# Reshaping a minibinder against the ribonuclease P protein

The target was the protein component of ribonuclease P from Pseudomonadota.

Target sequence: MSNHFGRHKRLLSASDYRVVFSGASLRAGQNEFLLLARSNNCGHHRLGLAVAKKHVRHATQRNRIKRGAREAFRHLPDSEPGLDIIFLTRPGAAKTSNDVYTRDLPRQLQRLCSKAAVQADTPS

Starting binder: MITLESIEYDGNFYSMYFKFDDGFTASVFLARLTDGDNNTYLILIFPDDDDDPEMDYFKDVDISEDEIIEIIEEAVEEVYEEYQ

Folding the sequences together gives this model.
């Protein structure tokens, strides 16, 4: 796991998260989760996680969600531009099946990458 | 006992730093999301410089800075209690 999702592929600090929130123009998601993203200059994608205790009360289930999100991200192919991505739970996460993280999340991650490619061609 | 050591506002986001008497610390970042729900305020709490934040949230239309601080202090205290 460490070689595929080491520290270089993670948002590591409050400052890293703040940068994404301040410039997040890319969004994807559904009732269980929201993805926020911003292009980076790292040459690869990075992931930050924020799992709300109000959505998922038991720590063991929060850890399962974090692992599912990391696994989906690990399978995301590199693309240009690289994205800093924050995964956030929503209220629907409380009753989430594993299919959300094994099927839906990978599809939504790919959608973010497609949106990023289109956005890179649009002047702001 | 919890102490708010610093609070900074940059026009969009609050950053706060809390310290407890036993040395536990919490860096807090408050973000406002505008999506289909509007006015969702996310509280990201980084305990003891952990890079894996805890998150809380609230929804409100008009909320004062004092009310924001109270909500955040309660959220930080909850995280602190879980770390005990």
């Amino acid at each position: 796991m460490s070689n595929h999702f080491g520290r270089h592929k993670r948002l590591l600090s409050a400052s890293d998260y703040r940068v994404v929130f301040s410039g997040a123009s890319l969004r994807a998601g559904q009732n269980e989760f929201l993805l926020l993203a911003r292009s980076n200059n790292c040459g690869h994608h990075r992931l930050g996680l924020a799992v709300a205790k109000k959505h998922v009360r038991h720590a063991t289930q929060r850890n399962r969600i974090k692992r599912g999100a990391r696994e989906a991200f690990r399978h995301l192919p590199d693309s240009e531009p690289g994205l800093d991505i924050i995964f956030l739970t929503r209220p629907g996460a409380a009753k989430t099946s594993n299919d959300v993280y094994t099927r839906d999340l990978p599809r939504q991650l790919q959608r973010l990458c497609s949106k990023a490619a289109v956005q890179a061609d649009t002047p702001s | 006992m919890i102490t708010l050591e610093s609070i900074e506002y940059d026009g969009n986001f609050y950053s706060m730093y809390f310290k407890f008497d036993d040395g536990f610390t919490a860096s807090v970042f408050l973000a406002r999301l505008t999506d289909g729900d509007n006015n969702t305020y996310l509280i990201l709490i980084f305990p003891d410089d952990d890079d894996d934040p805890e998150m809380d949230y609230f929804k409100d239309v008009d909320i004062s800075e004092d009310e924001i601080i109270e909500i955040i202090e309660e959220a930080v205290e909850e995280v602190y209690e879980e770390y005990q």

All structures and binding outcomes here are model predictions, and experiments might show something different.

1. With the starting design as the baseline, P53S/V79M lowered predicted affinity. The binder's P53 had rested against the target's Y17 from a loop, while V79, in the helix, had no lasting contact. The variant could not be placed reliably on the target. Proline stiffens a loop and stacks well on aromatic rings, so losing it is the more plausible cause, though it was not tested alone.

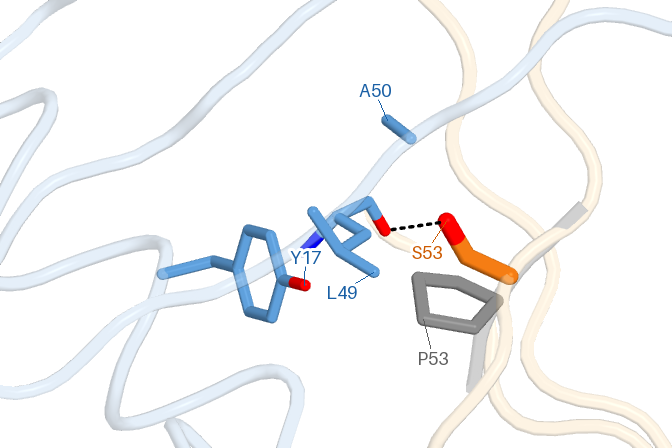
P53S near the target's Y17, L49 and A50, with the old side chain in gray, the new one in orange and target residues in blue. Throughout, dashed lines are the polar contacts of just the one model drawn; the description keeps to bonds found in a majority of the models.

2. When F29H/P53Q/E78D was introduced, the computed verdict was impaired binding. The binder's F29, on the third strand, had packed against the target's R18 and F21, and E78 had only grazed the target's K53. No dependable pose emerged. Putting polar side chains at both 29 and 53 may have weakened the nonpolar contact with the target's helix.

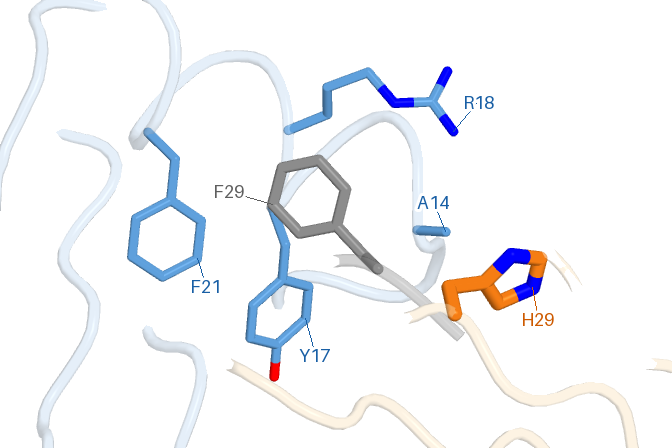
F29H beside the target's A14, Y17, R18 and F21.

3. The predicted effect of M55D/D56W was weaker binding. On the binder's fifth strand, M55 had lain against the target's A50, V51 and A52, and D56 had formed a salt bridge with its K54. The new pose was uncertain, but the chemistry suggests a double mismatch: a charge facing a nonpolar patch, and a bulky ring where an acid had met a lysine. The starting design remained the lead.

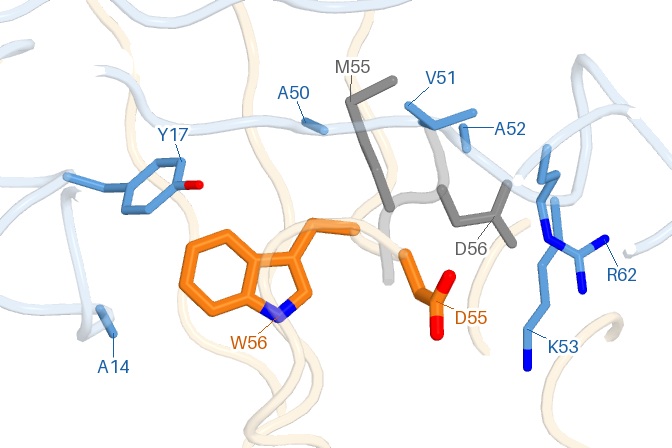
M55D/D56W with target residues including A50, V51, A52 and K53.

4. The binder bearing F29L/D51G was predicted to engage the target more tightly, and it became the current lead. L29 kept the phenylalanine's contacts with the target's R18 and F21 and also reached its Y17. G51 gave up a salt bridge to the target's R10 and most of its contact with L12. Elsewhere, the binder's Y57 traded packing on the target's K54 for a hydrogen bond to H55. Leucine may fit this helix face better, although a more flexible loop at 51 could also have helped.

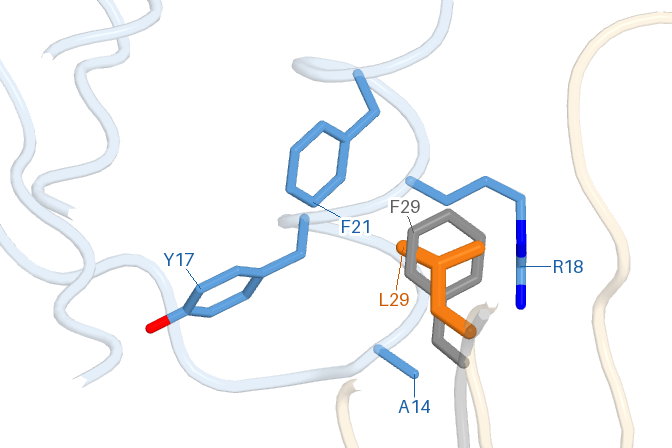
F29L against the target's A14, Y17, R18 and F21.

5. In silico, the affinity of F13V/L33G/D49E improved greatly over the current lead, and all three changes were kept. On the second strand, F13 had touched the target's R18 and S22, whereas V13 packed on R18 and F21. The loop residues at 33 and 49 made little contact before or after. Their neighbors gained more: the binder's T34 settled on the target's F21, and D50 paired with its R7. The binder's Y57 also regained its packing on the target's K54. Trimming bulk may have let the sheet sit more snugly around the target's F21.

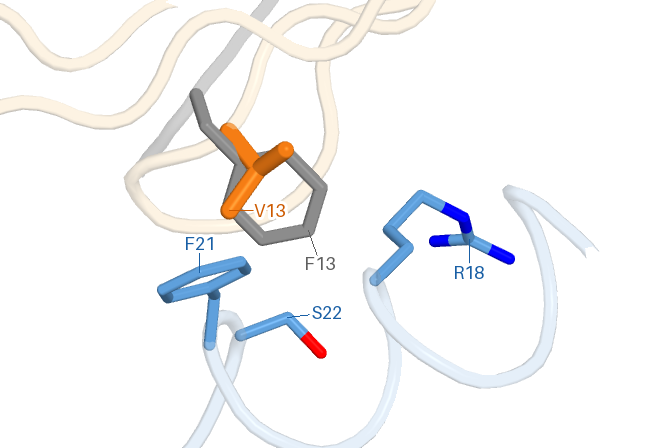
F13V next to the target's R18, F21 and S22.

6. S15W/L29D/F46L came out as strongly affinity-reducing in the prediction, with no trustworthy pose. The binder's S15 had only brushed the target's R18, but L29 had covered its A14, Y17, R18 and F21, and F46, on the fourth strand, had covered its S13, A14 and Y17. Burying an aspartate there would probably be costly, and the added tryptophan and lost phenylalanine may have compounded the problem.

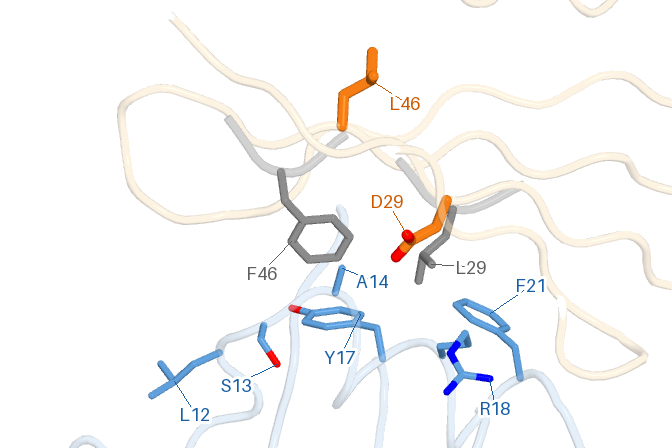
L29D/F46L laid onto the earlier design's pose, with the target's A14, Y17, R18 and F21.

7. Measured against the current lead in the model, L29M/F46M sharply lowered affinity. Both replacements were hydrophobic, yet the binder no longer found a convincing position on the target. Flexible methionines may be poor substitutes for the branched leucine and flat ring that had fitted around the target's A14 and Y17.

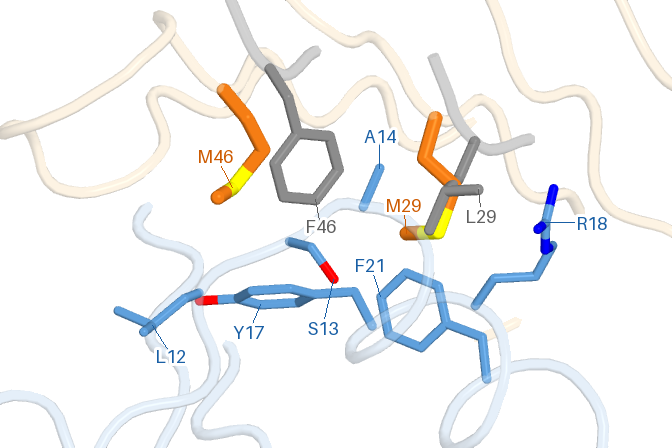
L29M/F46M near the target's S13, A14, Y17 and F21.

8. With D10Q/A31F introduced, the modelled verdict was a loss of affinity. On the first strand, neutral Q10 dropped the salt bridge to the target's R18 and merely skimmed S22. F31 touched the target's F21, as alanine had, but the binder's L29 and L42 both lost that ring, and L42 also left the target's L88. The larger side chain may have crowded out its neighbors, and a new contact between the binder's D52 and the target's L49 did not make up the losses.

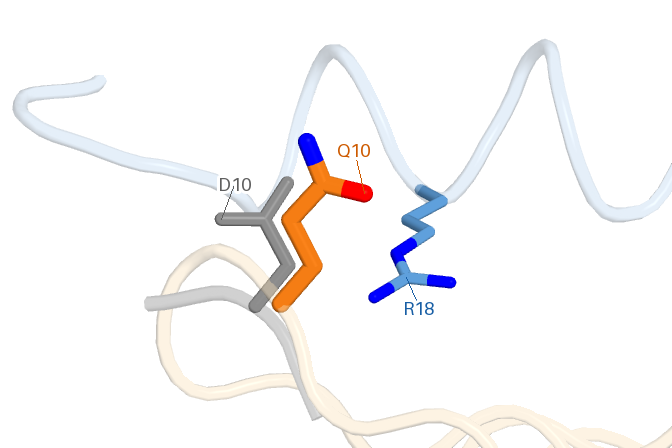
D10Q beside the target's R18.

9. The likely effect of L29W/F46I/D50R, according to the model, was much weaker binding. The binder's D50 had formed a salt bridge with the target's R7 and a backbone hydrogen bond with its R10, so an arginine there would be expected to meet repulsion. Both main contacts with the target's A14 and Y17 were reshaped too. With no reliable pose, these effects could not be separated.

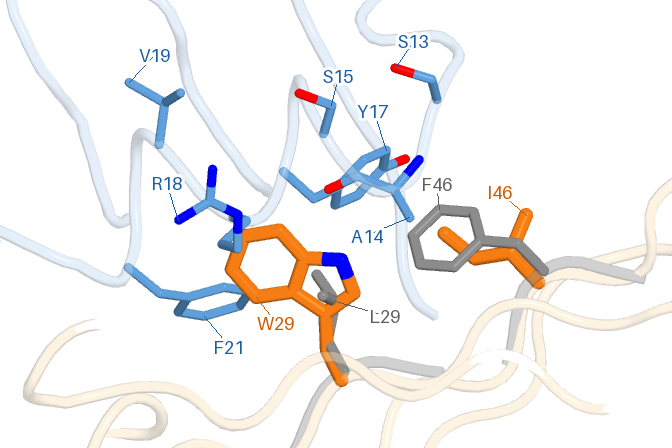
L29W/F46I laid onto the earlier design's pose, with the target's A14, Y17, R18 and F21.

10. The binder carrying L29W/D56Q was predicted to hold the target far less tightly than the current lead, and its placement was again unclear. This time the binder's F46 was intact. Tryptophan may be too large for the space L29 had filled, while glutamine lacks the charge that had paired D56 with the target's K54.

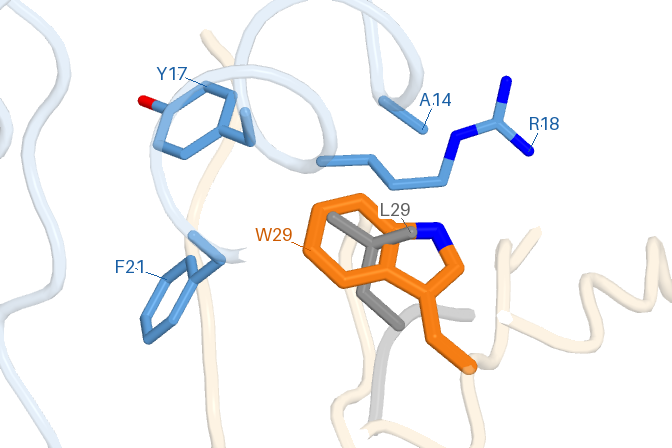
L29W facing the target's A14, Y17, R18 and F21.

11. For G36M/A75K, computed affinity rose, making this variant the current lead. The binder's G36 had scarcely reached the target's R27, whereas M36 packed on its L34. K75 brought a positive charge from the binder's helix close to the target's K54, which would ordinarily be unfavorable. New interactions elsewhere may have outweighed this: the binder's D10 hydrogen-bonded to the target's S22, D35 made a backbone hydrogen bond with R27, and E54 paired with K53.

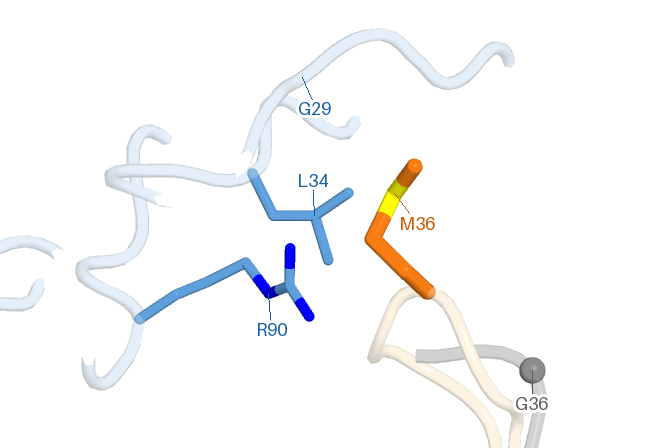
G36M near the target's G29, L34 and R90, with the old binder laid onto the new pose.

12. The prediction classed T34V/E49G as affinity-enhancing, and both changes were carried forward. V34 kept threonine's packing on the target's F21 and L36 and its backbone hydrogen bond to R27. Replacing a hydroxyl with a methyl plausibly suits that nonpolar spot. Position 49 had no stable contact either way. The binder's D35 gained a salt bridge to the target's R27 and packing on its L34, although backbone hydrogen bonds from the binder's G33 and D35 to R27 disappeared, as did the bond from D10 to S22.

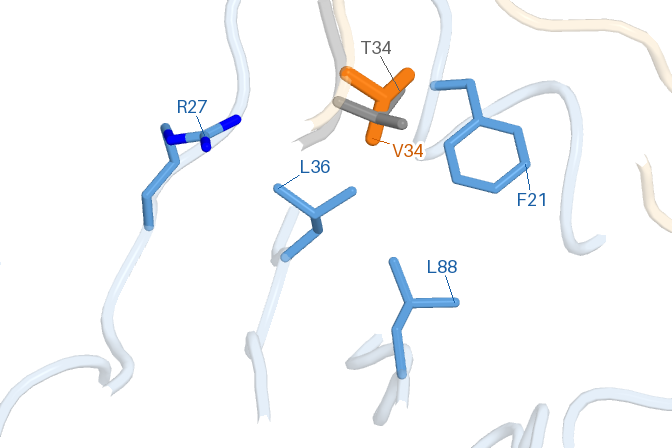
T34V among the target's F21, R27, L36 and L88.

13. Relative to the current lead, V13F/A31K/Y83N cut predicted affinity severely. F13 touched the target's R18 and S22 as well as F21, but K31 abandoned the contact alanine had made with F21. Position 83 stayed off the interface. The binder's L29 also lost the target's F21, and V34 lost its hold on R27 and L36. Extra bulk and charge beside the target's F21 probably disturbed the surrounding fit.

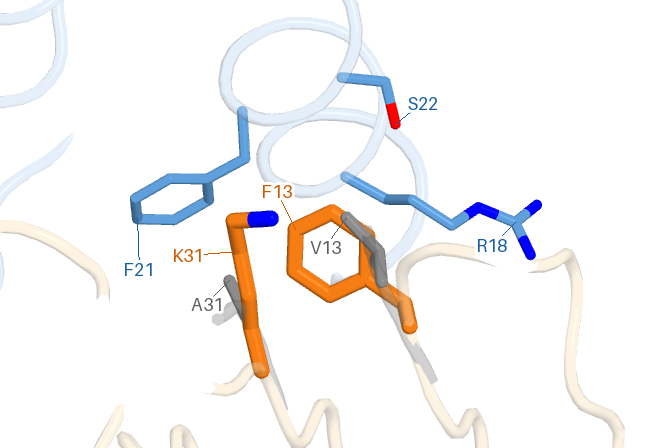
V13F/A31K around the target's R18, F21 and S22.

14. Once L29V/L42F/Y57M was introduced, the model's verdict was poorer binding. The shorter V29 no longer reached the target's Y17. F42, on the fourth strand, kept the target's L88 but lost F21. M57 preserved the backbone hydrogen bond to the target's K54 and the packing on H55, but stopped packing on K54. The binder's D50 also lost its salt bridge to the target's R7. These small losses may have added up.

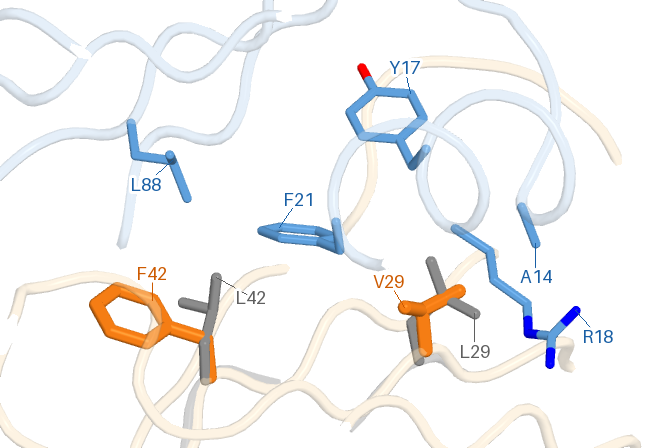
L29V/L42F with the target's Y17, R18, F21 and L88.

15. The expected effect of V13F/I45V was far weaker binding. Position 45 made no lasting target contact with either side chain. F13 added a contact with the target's S22, but the binder's L29, V34 and L42 came away from the target's A14, L36 and L88, respectively. This second setback with F13 suggests that the ring props the interface open, though an effect of V45 on the fold cannot be excluded.

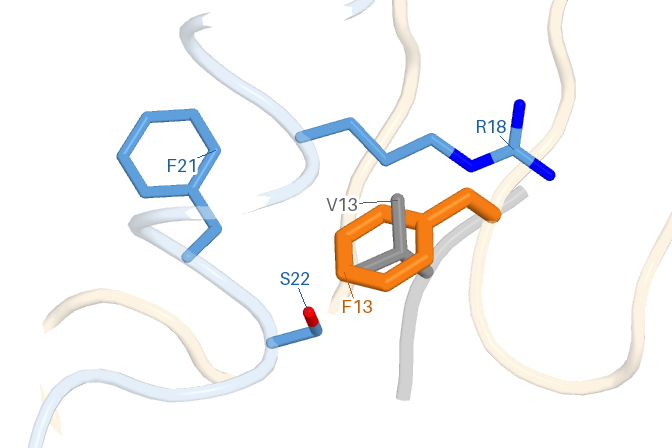
V13F alongside the target's R18, F21 and S22.

16. The binder with E8M/L29A was modelled as gripping the target less tightly than the current lead. M8, on the first strand, lost glutamate's salt bridge to the target's R18. A29 only just reached the target's A14 and left Y17, R18 and F21 untouched, probably opening a gap in the middle of the interface.

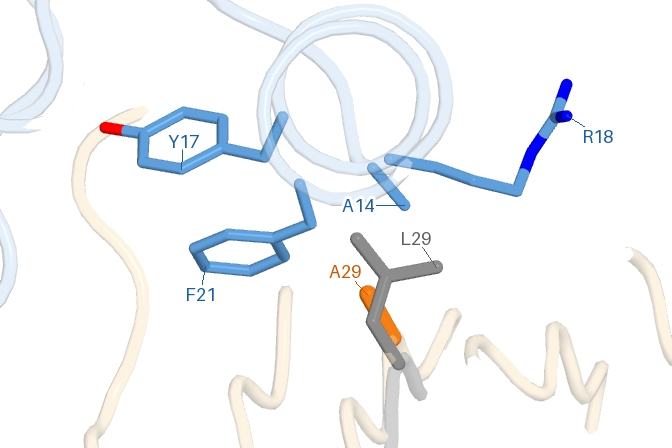
L29A opposite the target's A14, Y17, R18 and F21.

17. In silico, D35G/F46H fell far below the current lead in affinity. Glycine removed the binder's salt bridges to the target's R27 and R90 and most of its packing on L34. The more polar H46 still met the target's A14 and Y17 but lost S13. The binder's A31 also left the target's F21, and V34 lost its backbone hydrogen bond to R27, suggesting that D35 had helped anchor its loop.

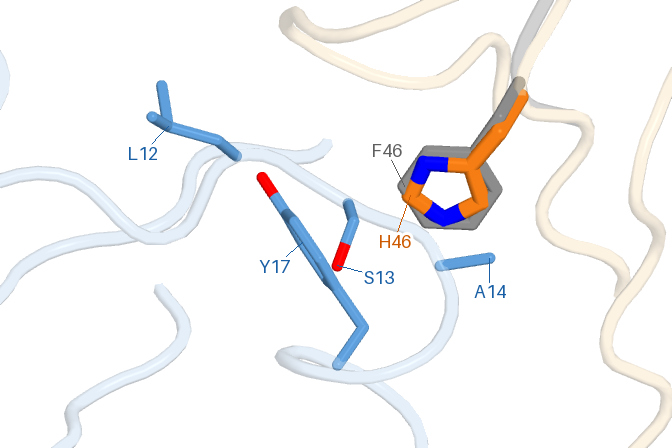
F46H near the target's L12, S13, A14 and Y17.

The best design overall was variant 12, which carried F13V/F29L/L33G/T34V/G36M/D49G/D51G/A75K. It had a confidently modelled interface and was predicted to bind far better than the starting design.

Final binder: MITLESIEYDGNVYSMYFKFDDGFTASVLLARGVDMDNNTYLILIFPDGDGDPEMDYFKDVDISEDEIIEIIEEKVEEVYEEYQ

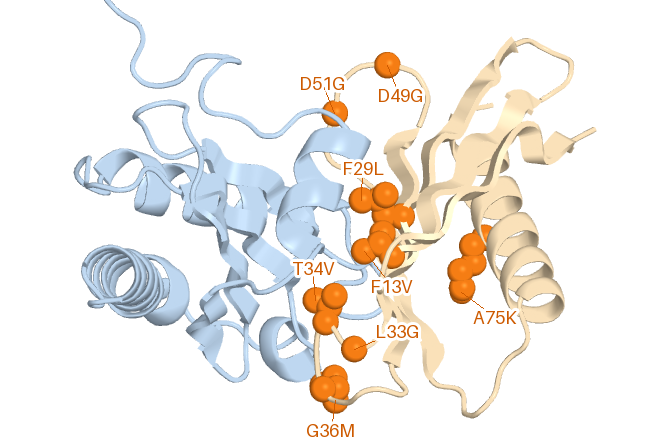
The final complex, with the target in pale blue, the binder in pale orange and side chains that differ from the start as orange spheres.

Every variant combined changes, so the preferences at individual positions are inferences. The predictions favor a closely fitted nonpolar surface over the target's A14, Y17 and F21. On the binder, that means leucine at 29 and phenylalanine at 46, supported by L42, L44 and P53, with compact V13, A31 and V34 around the target's F21. The binder's M55 and Y57 extend the contact along the target's stretch from A50 to H55.

Around this core, the predictions favor acidic side chains facing the target's positive charges: the binder's E8 and D10 for R18, D35 for R27 and R90, D50 for R7, D52 for K66 and R70, D56 for K54, and E82 for K53. The acid at 51 proved dispensable in the model. The changes to avoid are large side chains at binder positions 13 and 31, polar or ill-fitting replacements at 29, 46, 53 and 55, and loss or reversal of the charges at 8, 10, 35, 50 and 56.